Q: What surface of the target does this nanobody cover?

A: The modelled site is a patch of helices and adjoining loops on an Lrp/AsnC family transcriptional regulator from Rhodobacterales, with a mix of charged, polar and hydrophobic side chains. All structures and binding changes here are computational predictions, not observations.

Q: These are the starting sequences, each numbered straight through, without an antibody numbering scheme.

Target: MSTCVFIQLRCKPGTTYEVANEIVLRELHSELYSTSGNYDLLLKLYVDEDNDVGKFVNDNLLDIPNIERSLTTLTFKAF

Nanobody binder: QVQLQESGGGLVQPGGSLRLSCAASGTSSLSGGTGWYRQAPGKERELVASIYSTGYTRYAESVEGRFTISRDNVKNTLYLQMNSLKPEDTAMYYCRDYRSSSWGQGTQVTVSS

Folding the sequences together gives this model.
Amino acid sequence: MSTCVFIQLRCKPGTTYEVANEIVLRELHSELYSTSGNYDLLLKLYVDEDNDVGKFVNDNLLDIPNIERSLTTLTFKAF
Amino acid sequence: QVQLQESGGGLVQPGGSLRLSCAASGTSSLSGGTGWYRQAPGKERELVASIYSTGYTRYAESVEGRFTISRDNVKNTLYLQMNSLKPEDTAMYYCRDYRSSSWGQGTQVTVSS
Repeated sequence: MSTCVFIQLRCKPGTTYEVANEIVLRELHSELYSTSGNYDLLLKLYVDEDNDVGKFVNDNLLDIPNIERSLTTLTFKAF
Repeated sequence: QVQLQESGGGLVQPGGSLRLSCAASGTSSLSGGTGWYRQAPGKERELVASIYSTGYTRYAESVEGRFTISRDNVKNTLYLQMNSLKPEDTAMYYCRDYRSSSWGQGTQVTVSS
């Protein structure tokens, strides 16, 4: 069973599409959108229930260049 | 979960060639993105090459034109062909599956004059 996680990413100016392309190529996302506001990308993904969400996010996002900040939102129940 | 095992490292003279292999086991194929990384003594681990499910590849500037990443989906094996090796290519080489965040144990490549 998998947990749905949302991640907002702030990218270095001018690099948002480069970051998005790498996420798509690695097939990390369920959904990926560019957004207005304080963050540049909104990423929806599923983490296997047996995995540490924090470790998964760090391991899969940390070596993608040009990410300045991330905000991870866990979910508990879908209606 | 993917389990990864590297092989093919060794000692080689400058200008020589090696072919590294990374066998995946214990789960389904290397269906997402995969790549080779390397770590020299006293340095941070760095990306060498990636190959994605689409067949698209990317290379570090320092190895472009000399190294070729490929994948055999029947054998569930990732390869790195390394030509025109230089002393600065000396490092422990690791394969990685991006989706599972799995790493191999590493294989040593030493290029010495």

What happens when binder Tyr52, in CDR2, is mutated to Phe?

A: The starting design, our reference until a variant outranks it, has no reliable pose, so the partners of Tyr52 are unknown. Predicted affinity is lower. The mutation removes only a hydroxyl, but the variant's pose is also uncertain, so no contact explains the loss.

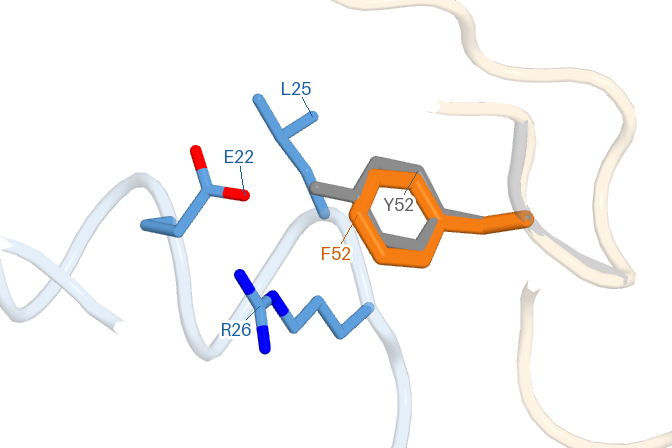
Binder Tyr52 to Phe is overlaid near target Glu22, Leu25 and Arg26, with the old side chain gray, the new one orange and target residues blue. Throughout, dashed lines are the polar contacts of just the one model drawn; the text goes by what most predictions agree on, which may be fewer bonds.

Q: What about binder Tyr56 to Glu in CDR2, together with Tyr98 to Glu in CDR3?

A: Neither tyrosine has known contacts. The variant ranks lower and has no dependable pose. Two aromatic rings give way to negative charges, and their effects cannot be separated.

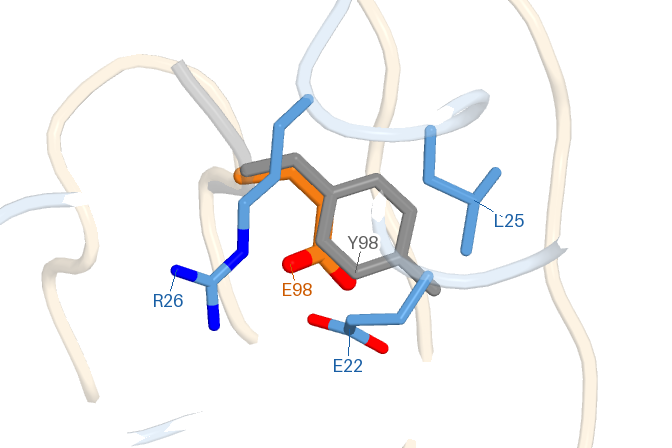
Binder Tyr98 to Glu is overlaid near target Glu22, Leu25 and Arg26.

Q: And binder Gly32 to Glu in CDR1, with Arg96 to Tyr in CDR3?

A: What the original residues touch is unclear. The pair is predicted to be harmful. It makes the binder more negative and removes a flexible glycine, but without a settled pose the cause stays open.

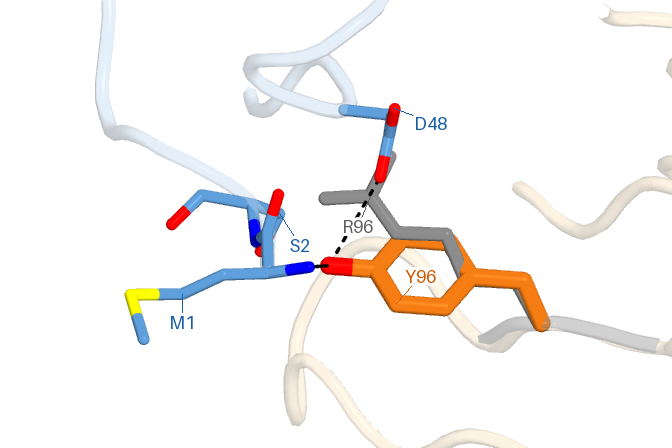
Binder Arg96 to Tyr is overlaid near target Met1, Ser2 and Asp48.

Q: How does binder Tyr98 to Asp fare alone?

A: Tyr98 has no assigned partner, and replacing it with this short acid is expected to reduce affinity. The binder's placement remains too doubtful to show why.

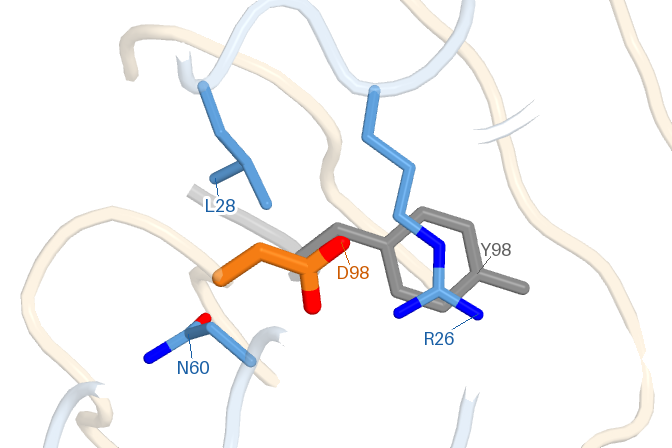
Binder Tyr98 to Asp is shown with target Arg26, Leu28 and Asn60.

Q: What about the neighbouring binder mutation, Arg99 to Tyr?

A: The contacts of this CDR3 arginine are undefined. Predicted affinity is lower with a ring in place of the charge, and no trustworthy interface emerges to explain it.

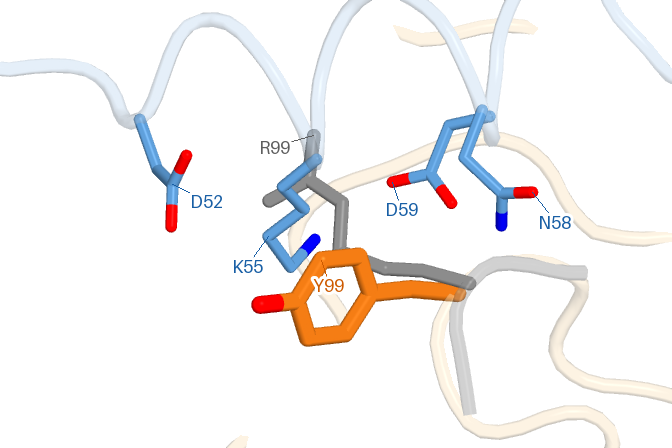
Binder Arg99 to Tyr is overlaid near target Asp52, Lys55, Asn58 and Asp59.

Q: And binder Tyr98 to His?

A: Again the tyrosine's partners are unknown. The variant ranks lower. Histidine offers a smaller, more polar ring, but the uncertain pose cannot tell us whether that matters.

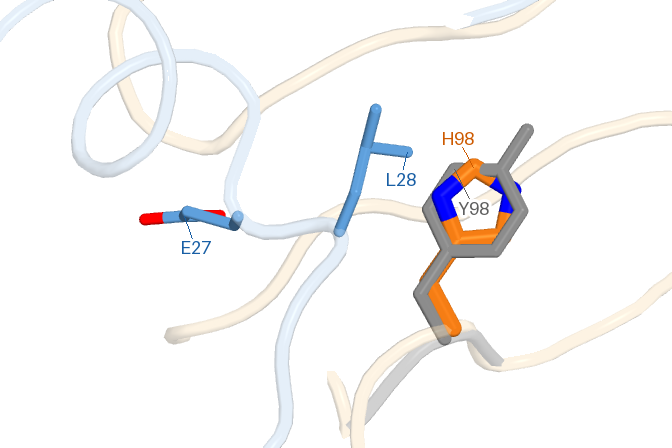
Binder Tyr98 to His is overlaid near target Glu27 and Leu28.

Q: What does binder Tyr56 to Trp do?

A: Tyr56 cannot be placed against the target. The mutation is predicted to be harmless, ranking about level with the reference. The larger ring does not settle the pose and is not carried forward.

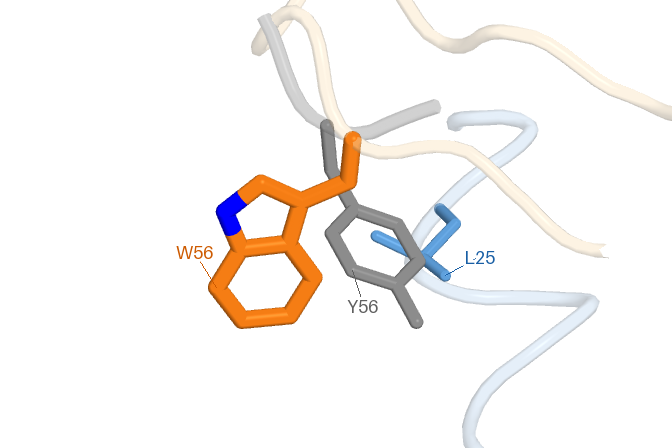
Binder Tyr56 to Trp is shown with target Leu25.

Q: How about binder Arg99 to Thr with Ser101 to Gly?

A: Neither CDR3 residue has established contacts. Together the mutations are expected to reduce affinity. Glycine may loosen the loop, but that is conjecture with two changes and an unresolved pose.

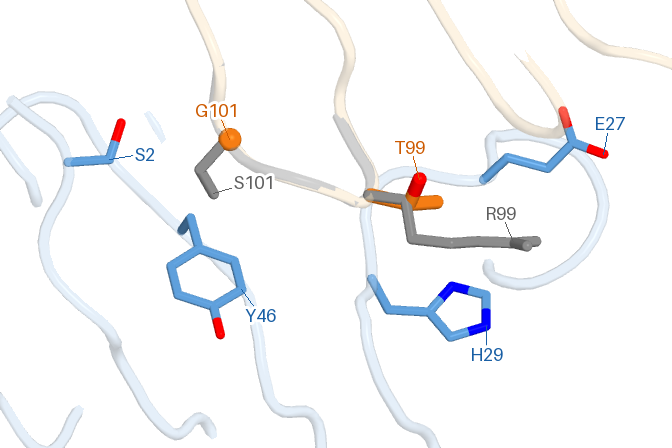
Binder Arg99 to Thr and Ser101 to Gly are overlaid near target Ser2, Glu27, His29 and Tyr46.

Q: And binder Tyr52 to Ser with Arg96 to Phe?

A: The starting contacts are unknown for both. This variant ranks lower. CDR2 loses a ring and CDR3 gains one, with no credible pose to interpret.

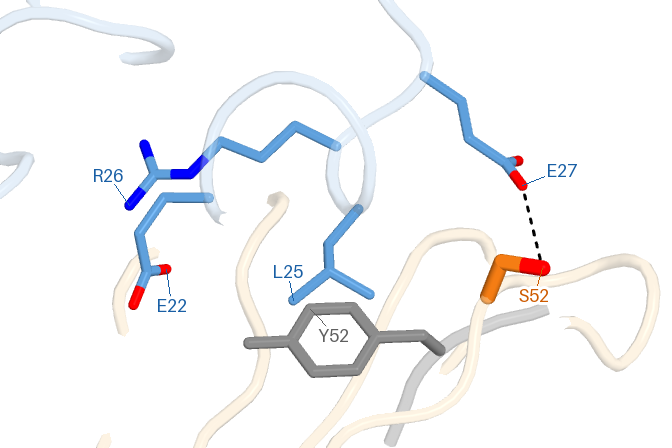
Binder Tyr52 to Ser is shown with target Glu22, Leu25, Arg26 and Glu27.

Q: What if binder Tyr56 to Asn accompanies Arg99 to Tyr?

A: Neither original residue has a known partner. The combination is predicted to be harmful, and its placement is unreliable. Arg99 to Tyr also ranks lower alone, so the asparagine's role is unclear.

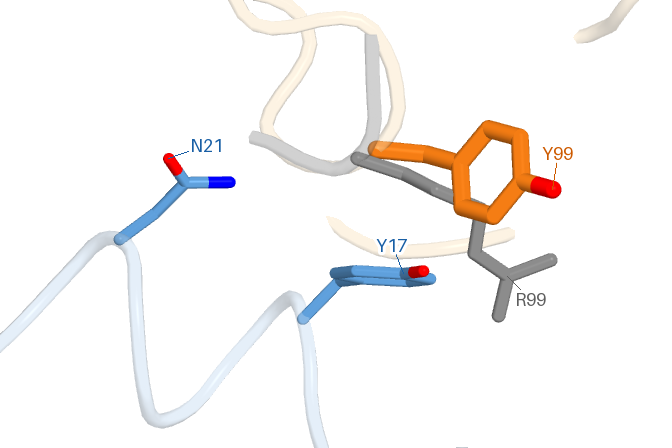
Binder Arg99 to Tyr is overlaid near target Tyr17 and Asn21.

Q: What about binder Tyr56 to Leu with Tyr98 to Phe?

A: The reference is still the starting design, where neither tyrosine has defined contacts. Predicted affinity is higher, and this variant becomes the reference, carrying both mutations forward.

There is now an interpretable pose. Binder Leu56 rests against target Leu25, while binder Phe98 lies against target Arg26 and makes a backbone hydrogen bond to target Asn60. Two leucines can bury hydrophobic surface together, and a phenyl ring suits arginine's long chain and flat charged end. Either could explain the gain, but neither mutation is isolated.

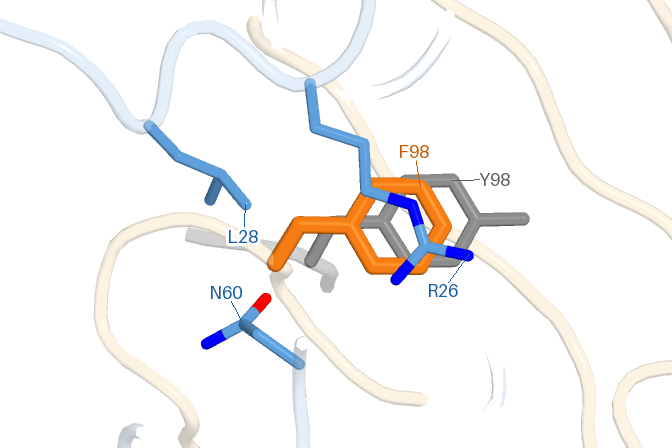
Binder Tyr98 to Phe is shown with target Arg26, Leu28 and Asn60.

Q: From that reference, what does binder Arg58 to Thr do?

A: Arg58, in CDR2, forms a salt bridge with target Glu22. Predicted affinity is far lower with threonine, so the reference stands. The binder no longer has a reliable placement. A short, neutral side chain cannot replace the salt bridge, which suggests that this charge pair anchors the interface.

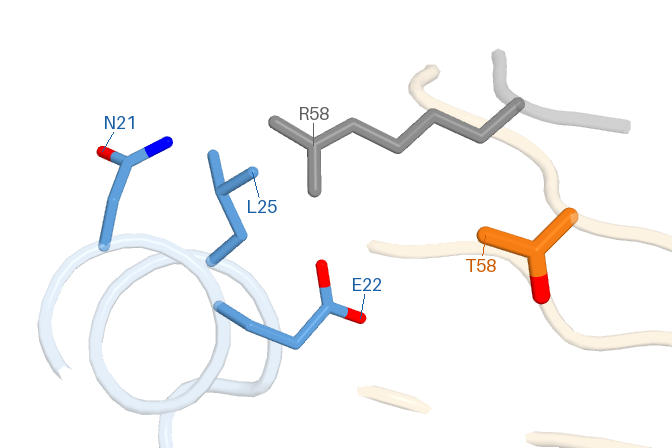
Binder Arg58 to Thr is shown with target Asn21, Glu22 and Leu25.

Q: And binder Gly33 to Asn?

A: This CDR1 glycine makes no consistent contact with the target. Predicted affinity is essentially unchanged, and the mutation is not kept.

Asn33 sits against target Arg26 and hydrogen bonds to its backbone and to target Glu27. Binder Arg96 gains a salt bridge with target Asp59 and loses a close approach to the like charge of Arg26. Binder Ser100 gains a backbone hydrogen bond to target Asn60, while binder Ser101 loses its hydrogen bond to Asp59. The cost of stripping water from polar groups may offset the gains, so extra contacts need not improve a design.

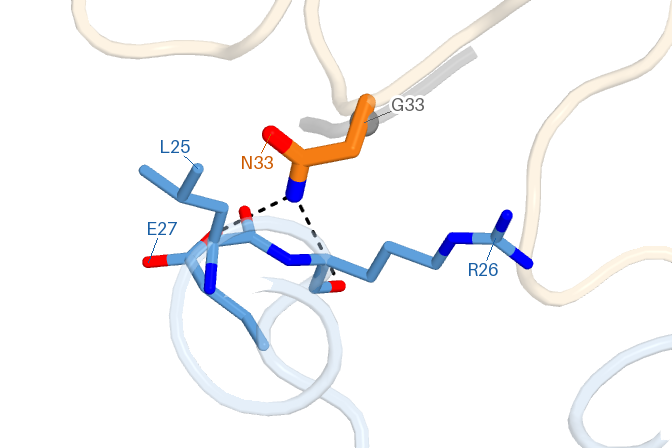
Binder Gly33 to Asn is shown with target Leu25, Arg26 and Glu27.

Q: How does binder Gly32 to Tyr fare with Phe98 to Tyr?

A: Gly32 has no persistent contact, whereas Phe98 meets target Arg26 and Asn60. The pair is expected to reduce affinity and is dropped.

Tyr32 only grazes target Glu27. Tyr98 still lies against Arg26 but lacks the backbone hydrogen bond to Asn60. Binder Ser101 trades its hydrogen bonds to target Lys55 and Asp59 for one to Asn60, which binder Arg96 now also leans on. CDR3 may be seated less favourably, though either mutation could be responsible.

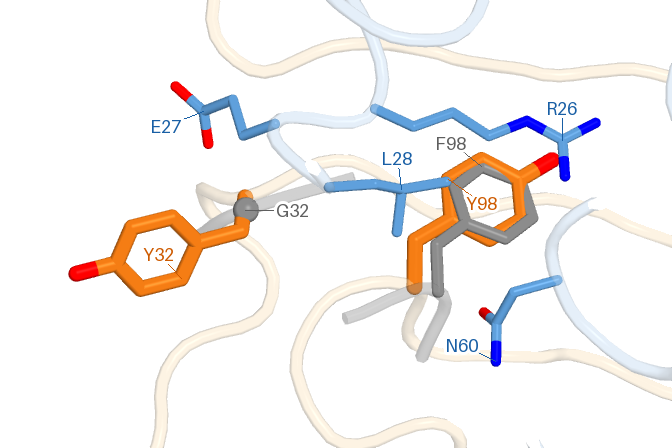
Binder Phe98 to Tyr and Gly32 to Tyr are shown with target Arg26, Glu27, Leu28 and Asn60.

Q: What about binder Ser53 to Arg?

A: Ser53, in CDR2, hydrogen bonds to target Glu27. The mutation is predicted to be helpful and joins the reference. Arg53 forms a salt bridge with the same glutamate, although binder Ser101 loses its backbone hydrogen bond to target Lys55. Giving the acid an oppositely charged partner probably outweighs that loss.

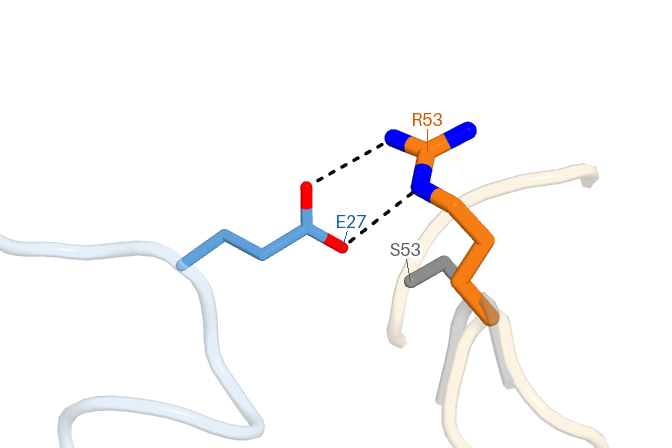
Binder Ser53 to Arg is shown with target Glu27.

Q: And binder Arg58 to Lys?

A: Arg58 still makes its salt bridge with target Glu22. Lysine is expected to enhance affinity, and this variant becomes the reference.

Lys58 keeps the bridge. Elsewhere, binder Ser100 gains a backbone hydrogen bond to target Asn60, and binder Arg99 loses a hydrogen bond to the backbone of target Glu27. Taken with the threonine variant, this suggests that position 58 needs a positive charge with some reach. Lysine's smaller tip may fit more easily, but the contacts do not clearly explain its advantage.

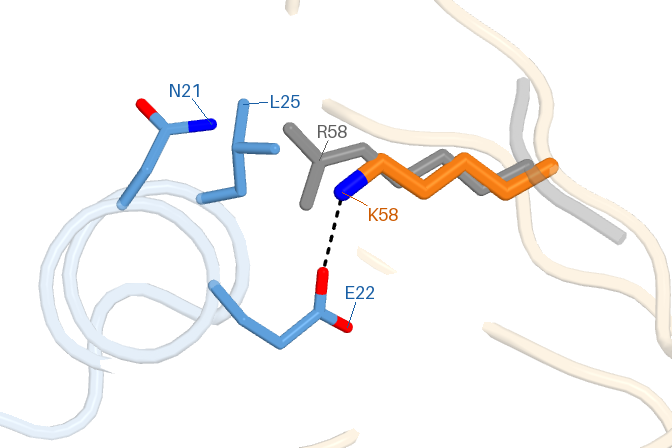
Binder Arg58 to Lys is shown with target Asn21, Glu22 and Leu25.

Q: Which design ranks highest overall?

A: The binder carrying Ser53 to Arg, Tyr56 to Leu, Arg58 to Lys and Tyr98 to Phe. It ranks far higher than the start, and its interface is predicted with moderate confidence.

Final binder: QVQLQESGGGLVQPGGSLRLSCAASGTSSLSGGTGWYRQAPGKERELVASIYRTGLTKYAESVEGRFTISRDNVKNTLYLQMNSLKPEDTAMYYCRDFRSSSWGQGTQVTVSS

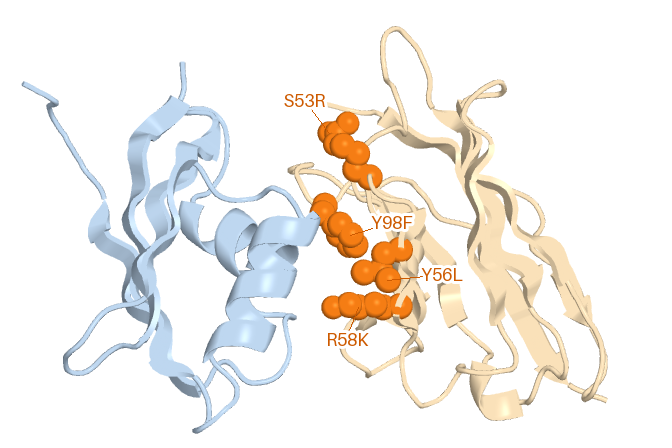
The whole final complex shows the target in pale blue and the binder in pale orange, with side chains that differ from the start as orange spheres.

Q: What does this target want from a binder?

A: In CDR2, the predictions favor positive side chains facing the target's glutamates: Arg53 for Glu27, and lysine ahead of arginine at 58 for Glu22. They also favor binder Leu56 and Phe98, supported only as a pair, against target Leu25 and Arg26. Binder Tyr52 touches Leu25 and hydrogen bonds to Glu22, so a ring bearing a hydroxyl looks worth keeping there.

The remaining modelled contacts involve polar target residues. Binder Arg96 hydrogen bonds to target Asn60 and the backbone of Asp59, and binder Arg99 rests against target Glu27. The binder's Ser100 backbone, Ser101 and framework Trp103 hydrogen bond to target Asn60, Asn51 and Asp59, respectively.

The predictions argue most strongly against a short, neutral residue such as threonine at binder position 58. More tentatively, because those poses are uncertain, they disfavor Phe at 52, Asp or His at 98, and Tyr at 99. None of the variants that enlarge a CDR1 glycine ranks higher. What the predictions favor is a compact nonpolar contact combined with positive partners for target Glu22 and Glu27.